Scientist: The target is a Costars domain-containing protein from Rhabditida, possibly just one domain of it, and the binder is an 86-residue minibinder.

Target: MTIVSPMWIPKIAPCFPKHIEREMVQVCEVIVEYGRVSKRTGQVAIQFGELFRVYQFISDKVVGMLLRARKHKMVDFEGEMLFQRRDEEVVITLLWTPEQIAAALAK

Starting binder: RYRARPALARVIVNGYEITLILYRDENGRYRFSATARIIGEPEGDYTTITLTVPIDEDGSEYITVTITIPNDDDDDDDWYRIRVRQ

This is the structural model for those sequences.
């Protein structure tokens, strides 16, 4: 059993980009929770189909949030749009670091 | 009254660097997310670690979190799912 020493994040992160909405941060959190992690790099990713199934209990706007999150360099994925049946195997890669996610949650 | 600030914790175990994100959701419940990356040579079939995590800055309250990482050796062993349980 290990006692950890957390680093508590300041309430305001002044380098944080404008117009980062709570819903986009939530997408990142869900990707961390349900996604898979690269052993070599620590990169987190999830297939679109799996993310869509999880998100049905959260919101019906996940595609719109993913497109906006990609615009803000929070995630990345191939293709101009995501469609449920066509793009189930498209990989959504998390670009944000744990530090960036935690800073956004502090706002 | 403030919501508790989010926190990051990092621990090294069995060849992994594990990063834990601690925060409170809108309902005031604690949420934990974990990522990991290889920095050494994990051994065994899987890695399990139990962490005692302070949930306030003065260390007066703790939650126990269990993290499990499969050390899978097949063709998909570059990617794994981290299980986090309170």
């Amino acid at each position: 059993m290990t006692i950890v020493s957390p680093m508590w994040i300041p309430k305001i992160a002044p380098c944080f980009p404008k117009h980062i909405e709570r819903e986009m941060v939530q997408v990142c959190e869900v990707i961390v929770e349900y996604g898979r992690v690269s052993k070599r790099t620590g990169q987190v990713a999830i297939q679109f189909g799996e993310l869509f199934r999880v998100y049905q209990f959260i919101s019906d706007k996940v595609v719109g949030m993913l497109l906006r999150a990609r615009k803000h360099k929070m995630v990345d994925f191939e293709g101009e749009m995501l469609f449920q049946r066509r793009d189930e195997e498209v990989v959504i890669t998390l670009l944000w670091t744990p530090e960036q996610i935690a800073a956004a949650l502090a706002k | 009254r403030y919501r508790a600030r989010p926190a990051l914790a990092r621990v090294i175990v069995n060849g992994y660097e594990i990063t834990l994100i601690l925060y409170r959701d809108e309902n005031g419940r604690y949420r934990f997310s974990a990522t990991a990356r290889i920095i050494g040579e994990p051994e065994g079939d899987y890695t399990t670690i139990t962490l005692t995590v302070p949930i306030d800055e003065d260390g007066s309250e703790y939650i126990t979190v269990t993290i499990t990482i499969p050390n899978d050796d097949d063709d998909d062993d570059d990617w794994y799912r981290i299980r986090v349980r309170q």

Where do they meet?

Colleague: The site spans the target's N-terminal stretch, a helix bearing Glu29 to Glu33, the strands and loop around Lys39, and the helix running from Pro98. Every structure and binding effect here is computed, not measured.

Scientist: How does binding shift, if at all, with R24F, A34E and R81I in the binder?

Colleague: It is predicted to shift sharply downward, with no reliable pose. Binder Arg81 normally forms a salt bridge with target Glu50 and a hydrogen bond to the target's Tyr34 backbone, and isoleucine's side chain can do neither. Binder Arg24 and Ala34 only graze the target, but no single swap can be blamed.

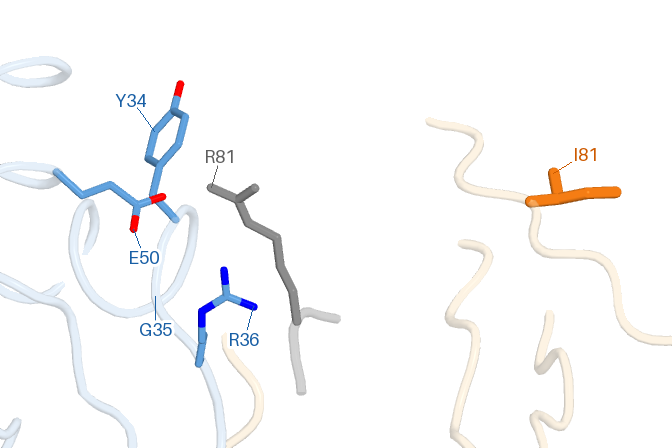
R81I laid onto the earlier pose, with the old side chain gray, the new one orange, and target Tyr34, Arg36 and Glu50 blue. Each close-up shows one of several predicted models, with close polar atoms joined by dashes; some don't hold up in repeat predictions, and the text doesn't count them.

Scientist: How would you characterise the impact of R5K, T35F and Y80M on the bound state?

Colleague: The modelled bound state is stabilised, making this the best design so far. On binder strand 3, Thr35 touches target Val44, whereas Phe35 also reaches Val32 and Pro98, plausibly covering a hydrophobic patch. Met80 keeps tyrosine's contacts with target Val37 and Lys39, while Lys5 touches target Trp8 more lightly than arginine. Binder Ile21 gains target Ile101 and Ala102, and binder Leu8 loses Ala102. The credit belongs to the set.

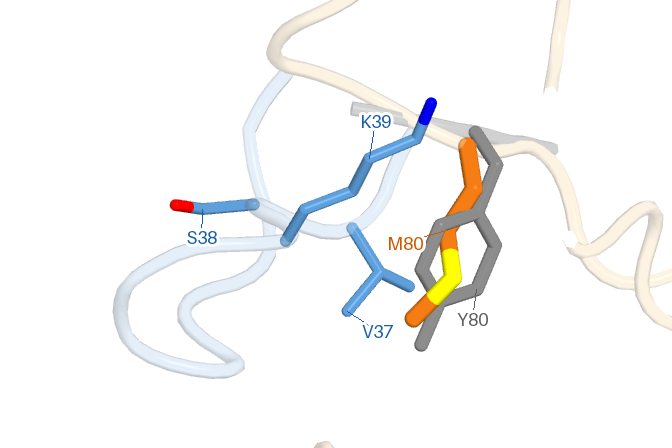
Y80M beside target Val37, Ser38 and Lys39.

Scientist: Imagine adding R3Y, K5V and I55Y to that design. How would affinity compare?

Colleague: Predicted affinity is lower, so these loop swaps are dropped. Tyr3 rests against target Trp8, where Arg3 has no lasting contact. However, Val5 loses lysine's light contacts with target Ile9 and Pro10, and Tyr55 loses isoleucine's brush with Trp8. Their effects can't be separated.

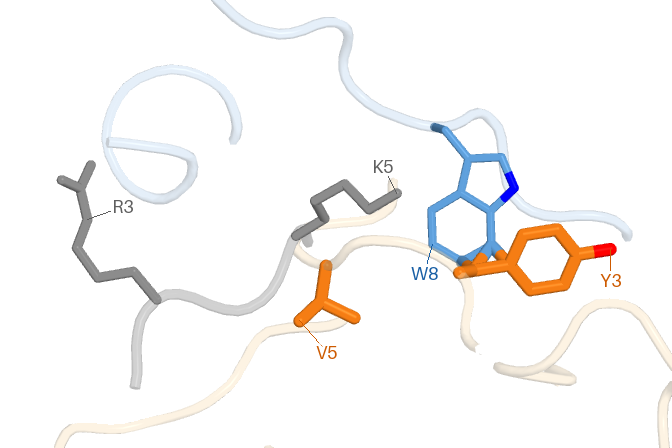
R3Y and K5V near target Trp8, with the old binder laid onto the new pose.

Scientist: Tell me what L51Y does to affinity.

Colleague: It lowers the computed affinity. Leu51, on binder strand 4, lies against target Thr2 and Val4. Tyrosine keeps only Val4, and neighbouring binder Thr52 loses its backbone hydrogen bond to that residue. The larger ring may disturb the pairing between the strands.

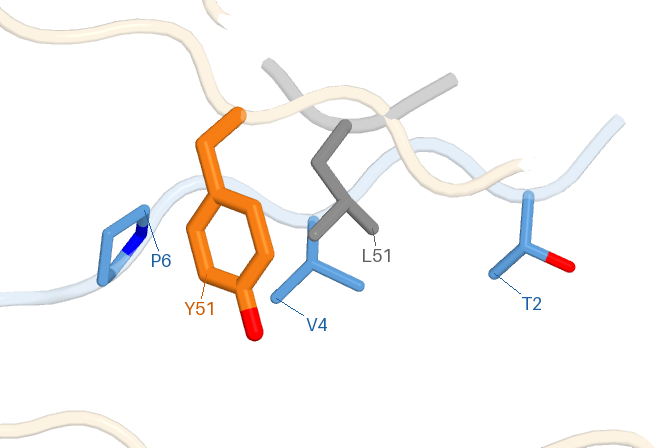
L51Y beside target Thr2, Val4 and Pro6.

Scientist: After S33E, does the binder bind more or less avidly?

Colleague: Far less avidly, the prediction suggests. Ser33, on binder strand 3, just brushes target Val32, and the mutant has no convincing placement. Glutamate would probably put a negative charge beside that hydrophobic residue and near the target's acidic Glu29 and Glu33.

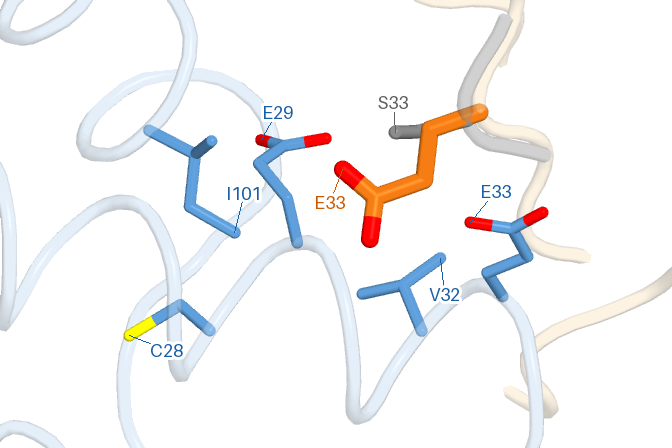
S33E laid onto the earlier pose, near target Glu29, Val32, Glu33 and Ile101.

Scientist: Does D76Y alter recognition of the target?

Colleague: Yes, predicted recognition is badly compromised. Asp76, in an acidic binder loop, only skims target Lys39, yet tyrosine leaves no dependable pose. Losing charge near a basic target loop might matter, but so faint a contact doesn't explain the drop.

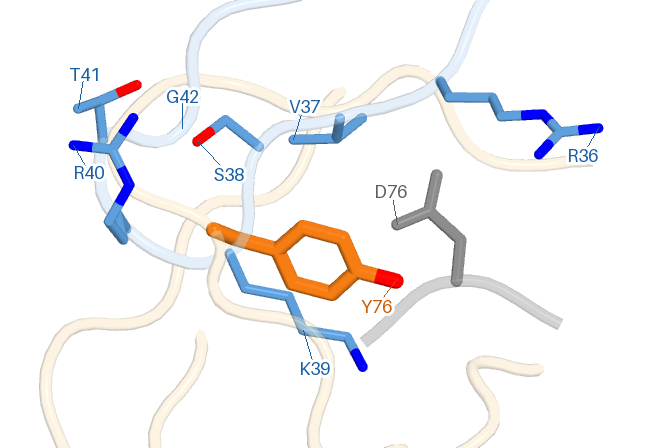
D76Y laid onto the earlier pose, near target Arg36, Lys39 and Arg40.

Scientist: Which way does binding shift, if either, with I38E?

Colleague: It shifts upward in the prediction, and this mutant becomes the best design so far. Both residues, on binder strand 3, lean against target Lys39, but Glu38 also restores a backbone hydrogen bond to it seen in the starting design. A negative charge may suit that basic neighbourhood, though no salt bridge appears.

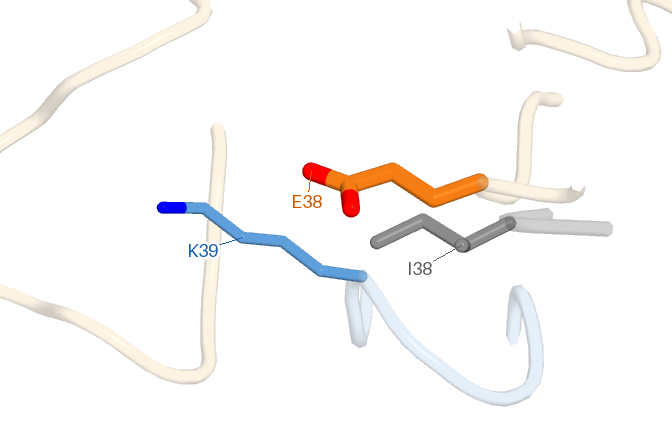
I38E beside target Lys39.

Scientist: What impact does P6E have on the bound state?

Colleague: The modelled complex is greatly destabilised. Binder Pro6, in a loop, nestles against target Ile9, Leu105 and Ala106 and makes a backbone hydrogen bond with Ile9. Glutamate retains only the Ala106 contact. A rigid, nonpolar ring seems to fit there better than a flexible, charged chain.

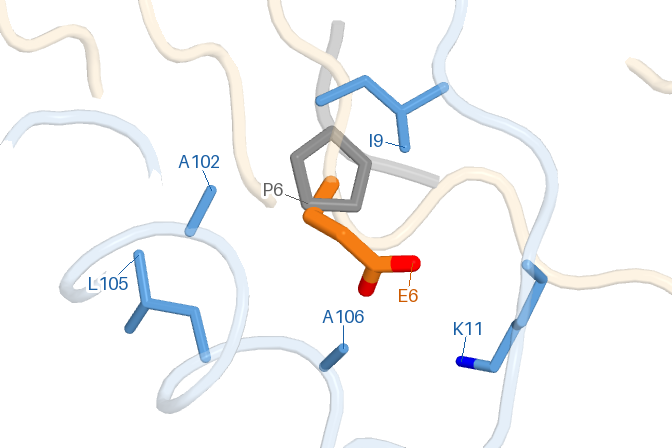
P6E among target Ile9, Ala102, Leu105 and Ala106.

Scientist: Suppose a mutant differs from the best design so far only by M80E. How would its affinity compare?

Colleague: Much lower affinity is expected. Binder Met80, also in a loop, lies against target Val37 and Lys39 and pairs its backbone with Val37, while the mutant cannot be placed with confidence. Tyrosine and methionine both make those contacts, so this position probably needs nonpolar surface, even with a lysine nearby.

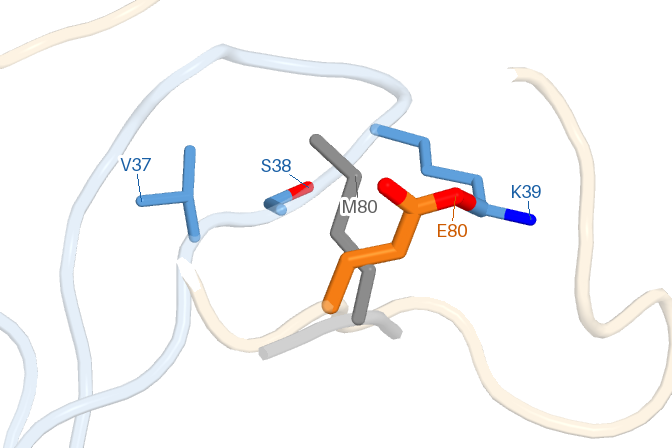
M80E beside target Val37, Ser38 and Lys39.

Scientist: What does S33L do to affinity?

Colleague: It raises predicted affinity, and the swap joins the best design so far. Where serine hardly reaches target Val32, leucine presses against both Val32 and Glu29. Elsewhere, binder Glu26 gains a salt bridge with target Arg22, and binder Lys5 and Thr50 settle against target Trp8 and Met1, respectively. Given glutamate's result here, the benefit probably comes from hydrophobic bulk rather than length alone.

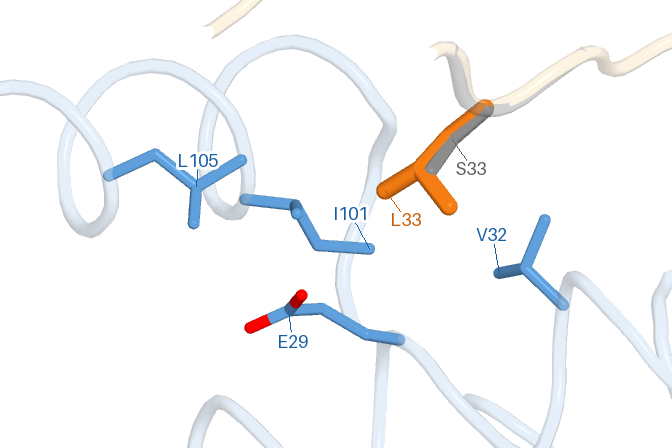
S33L among target Glu29, Val32, Ile101 and Leu105.

Scientist: After K5R, is binding more or less avid?

Colleague: Apparently neither; computed binding looks about the same, so Lys5 stays. In this binder loop, lysine contacts target Trp8, Ile9 and Pro10, and arginine keeps the last two. Binder Thr50 also slips off target Met1. Either long, basic side chain seems adequate, which suggests R5K contributes little to the earlier gain.

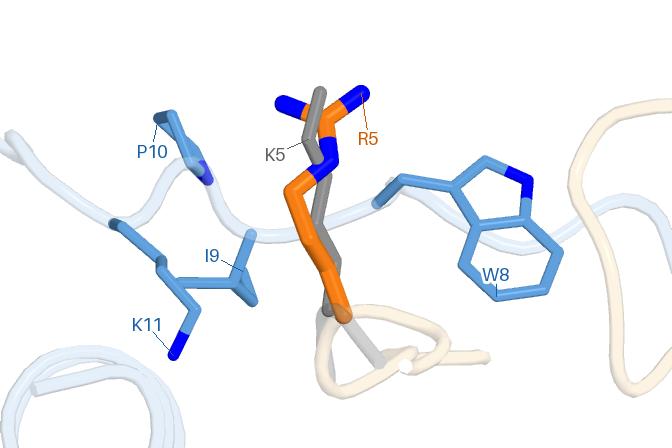
K5R beside target Trp8, Ile9 and Pro10.

Scientist: Does T19I change recognition of the target?

Colleague: Yes, recognition is predicted to suffer severely. Thr19, on binder strand 2, sits against target Pro98, and isoleucine yields no trustworthy pose. The extra bulk or the missing hydroxyl could be responsible, but the contacts don't settle it.

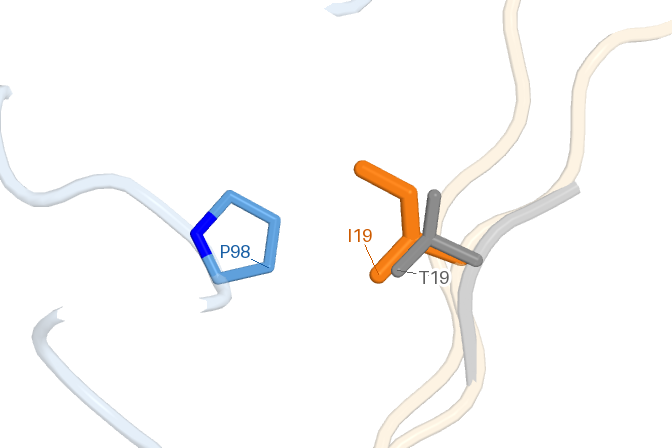
T19I laid onto the earlier pose, beside target Pro98.

Scientist: Could you tell me how binding shifts, if at all, with Y23E?

Colleague: Predicted binding shifts steeply downward, and the pose becomes uncertain. Tyr23, on binder strand 2, hydrogen-bonds to target Glu29 and lies against both Glu29 and Leu105. Glutamate removes the ring and would face another acid, so lost packing and repulsion are both likely.

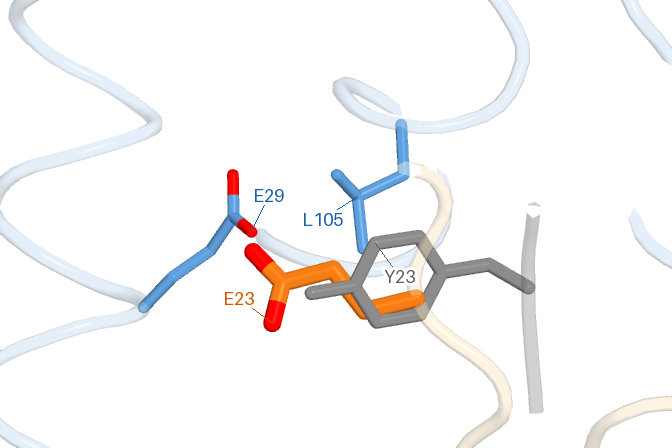
Y23E laid onto the earlier pose, near target Glu29 and Leu105.

Scientist: How would you describe the effect of T52S on the bound state?

Colleague: It is essentially unaltered in the model, and Thr52 is retained. On binder strand 4, both residues make backbone hydrogen bonds with target Thr2 and Val4 and touch Ile3. Serine adds target Met1, and binder Tyr62 picks up Ile3, without evident benefit. The backbone pairing seems to matter more than threonine's methyl group.

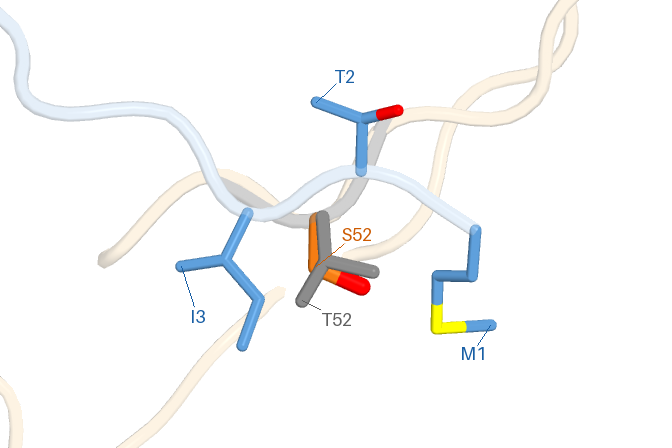
T52S beside target Met1, Thr2 and Ile3.

Scientist: Picture the best design so far with P6L, R31Y and I82L. How would affinity compare?

Colleague: Computed affinity is far lower, with no credible pose. The swaps replace the proline lying against target Ile9, Leu105 and Ala106, remove strand 3's salt bridge from binder Arg31 to target Glu33, and reshape a loop residue touching target Val37. Any or all could contribute.

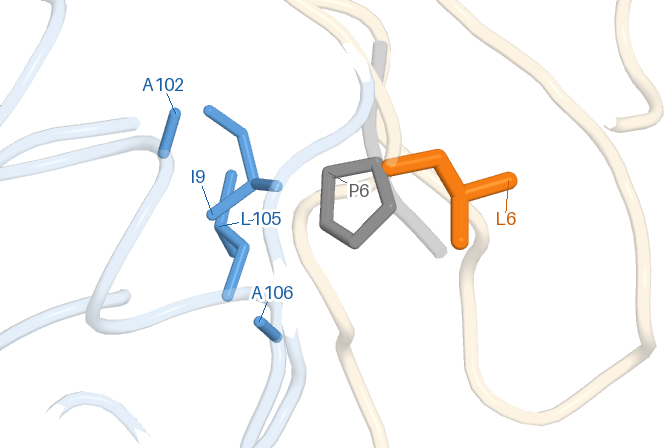
P6L laid onto the earlier pose, among target Ile9, Ala102, Leu105 and Ala106.

Scientist: Tell me what D77E does to affinity.

Colleague: It leaves predicted affinity roughly unchanged, so Asp77 stays. Either acid in this binder loop makes a hydrogen bond with target Lys39 that involves the backbone, which may explain why length matters little. Binder Lys5 loses its packing with target Trp8 at no apparent cost.

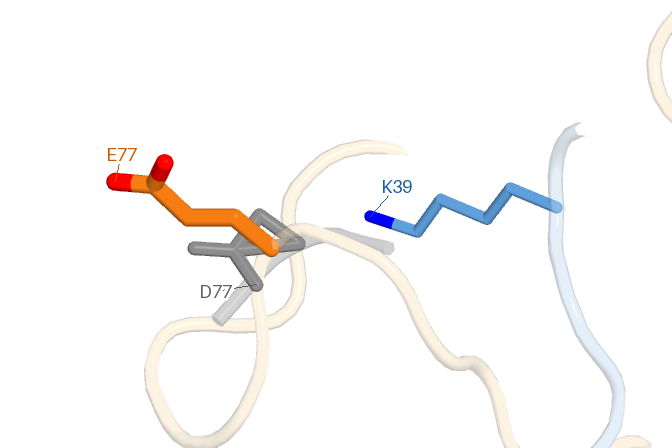
D77E beside target Lys39.

Scientist: With D75G, does the binder hold on more or less avidly?

Colleague: Neither, it seems; modelled binding is much the same, and the swap isn't kept. Neither aspartate nor glycine at this loop position makes lasting contact with the target. Binder Thr50 loses target Met1, again with little consequence.

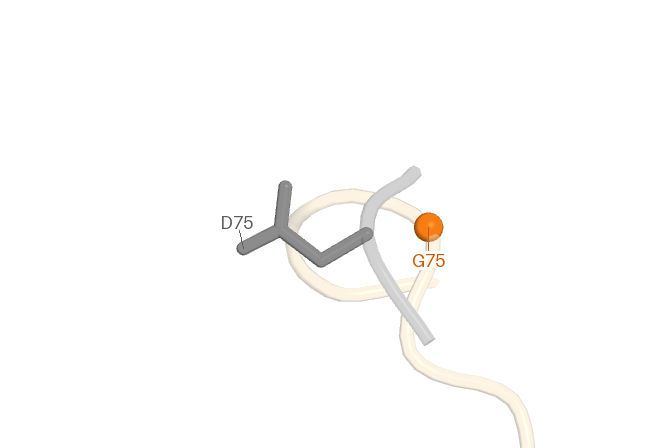
D75G, with no target residue close enough to be drawn.

Scientist: Which design is best overall?

Colleague: The one carrying R5K, S33L, T35F, I38E and Y80M. It is predicted to bind far better than the start, with a confidently modelled interface.

Final binder: RYRAKPALARVIVNGYEITLILYRDENGRYRFLAFAREIGEPEGDYTTITLTVPIDEDGSEYITVTITIPNDDDDDDDWMRIRVRQ

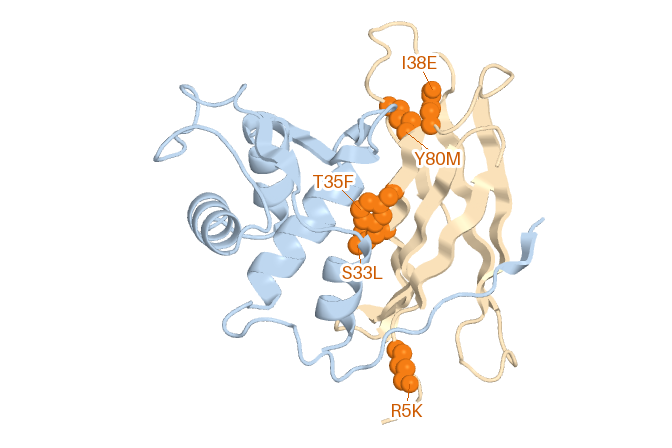
The whole final complex, with the target pale blue, the binder pale orange, and side chains that differ from the start as orange spheres.

Scientist: So what does this target want from a binder?

Colleague: The predictions favour hydrophobic cover over target Val32, Val44, Pro98 and Ile101, supplied by binder Leu33, Phe35 and Ile21, though only leucine's benefit is isolated. They favour a tyrosine at binder position 23, pairing a ring with a hydrogen-bond donor, along with proline at 6, threonine at 19 and a largely nonpolar side chain at 80.

Backbone hydrogen bonds frame that packing: binder Thr50 and Thr52 pair with the target's first strand, binder Pro6 and Leu8 with the loop after it, and binder Glu38, Asp78 and Met80 with the stretch from Val37 to Lys39. Glutamate is preferred to isoleucine at 38. Binder Arg10, Glu26 and Arg31 form modelled salt bridges with target Glu99, Arg22 and Glu33, respectively, though none is tested alone.

Conservative swaps at binder positions 5, 52 and 77 look tolerated, as does glycine at 75. The predictions argue against glutamate at 6, 23, 33 or 80, tyrosine at 51 or 76, and isoleucine at 19.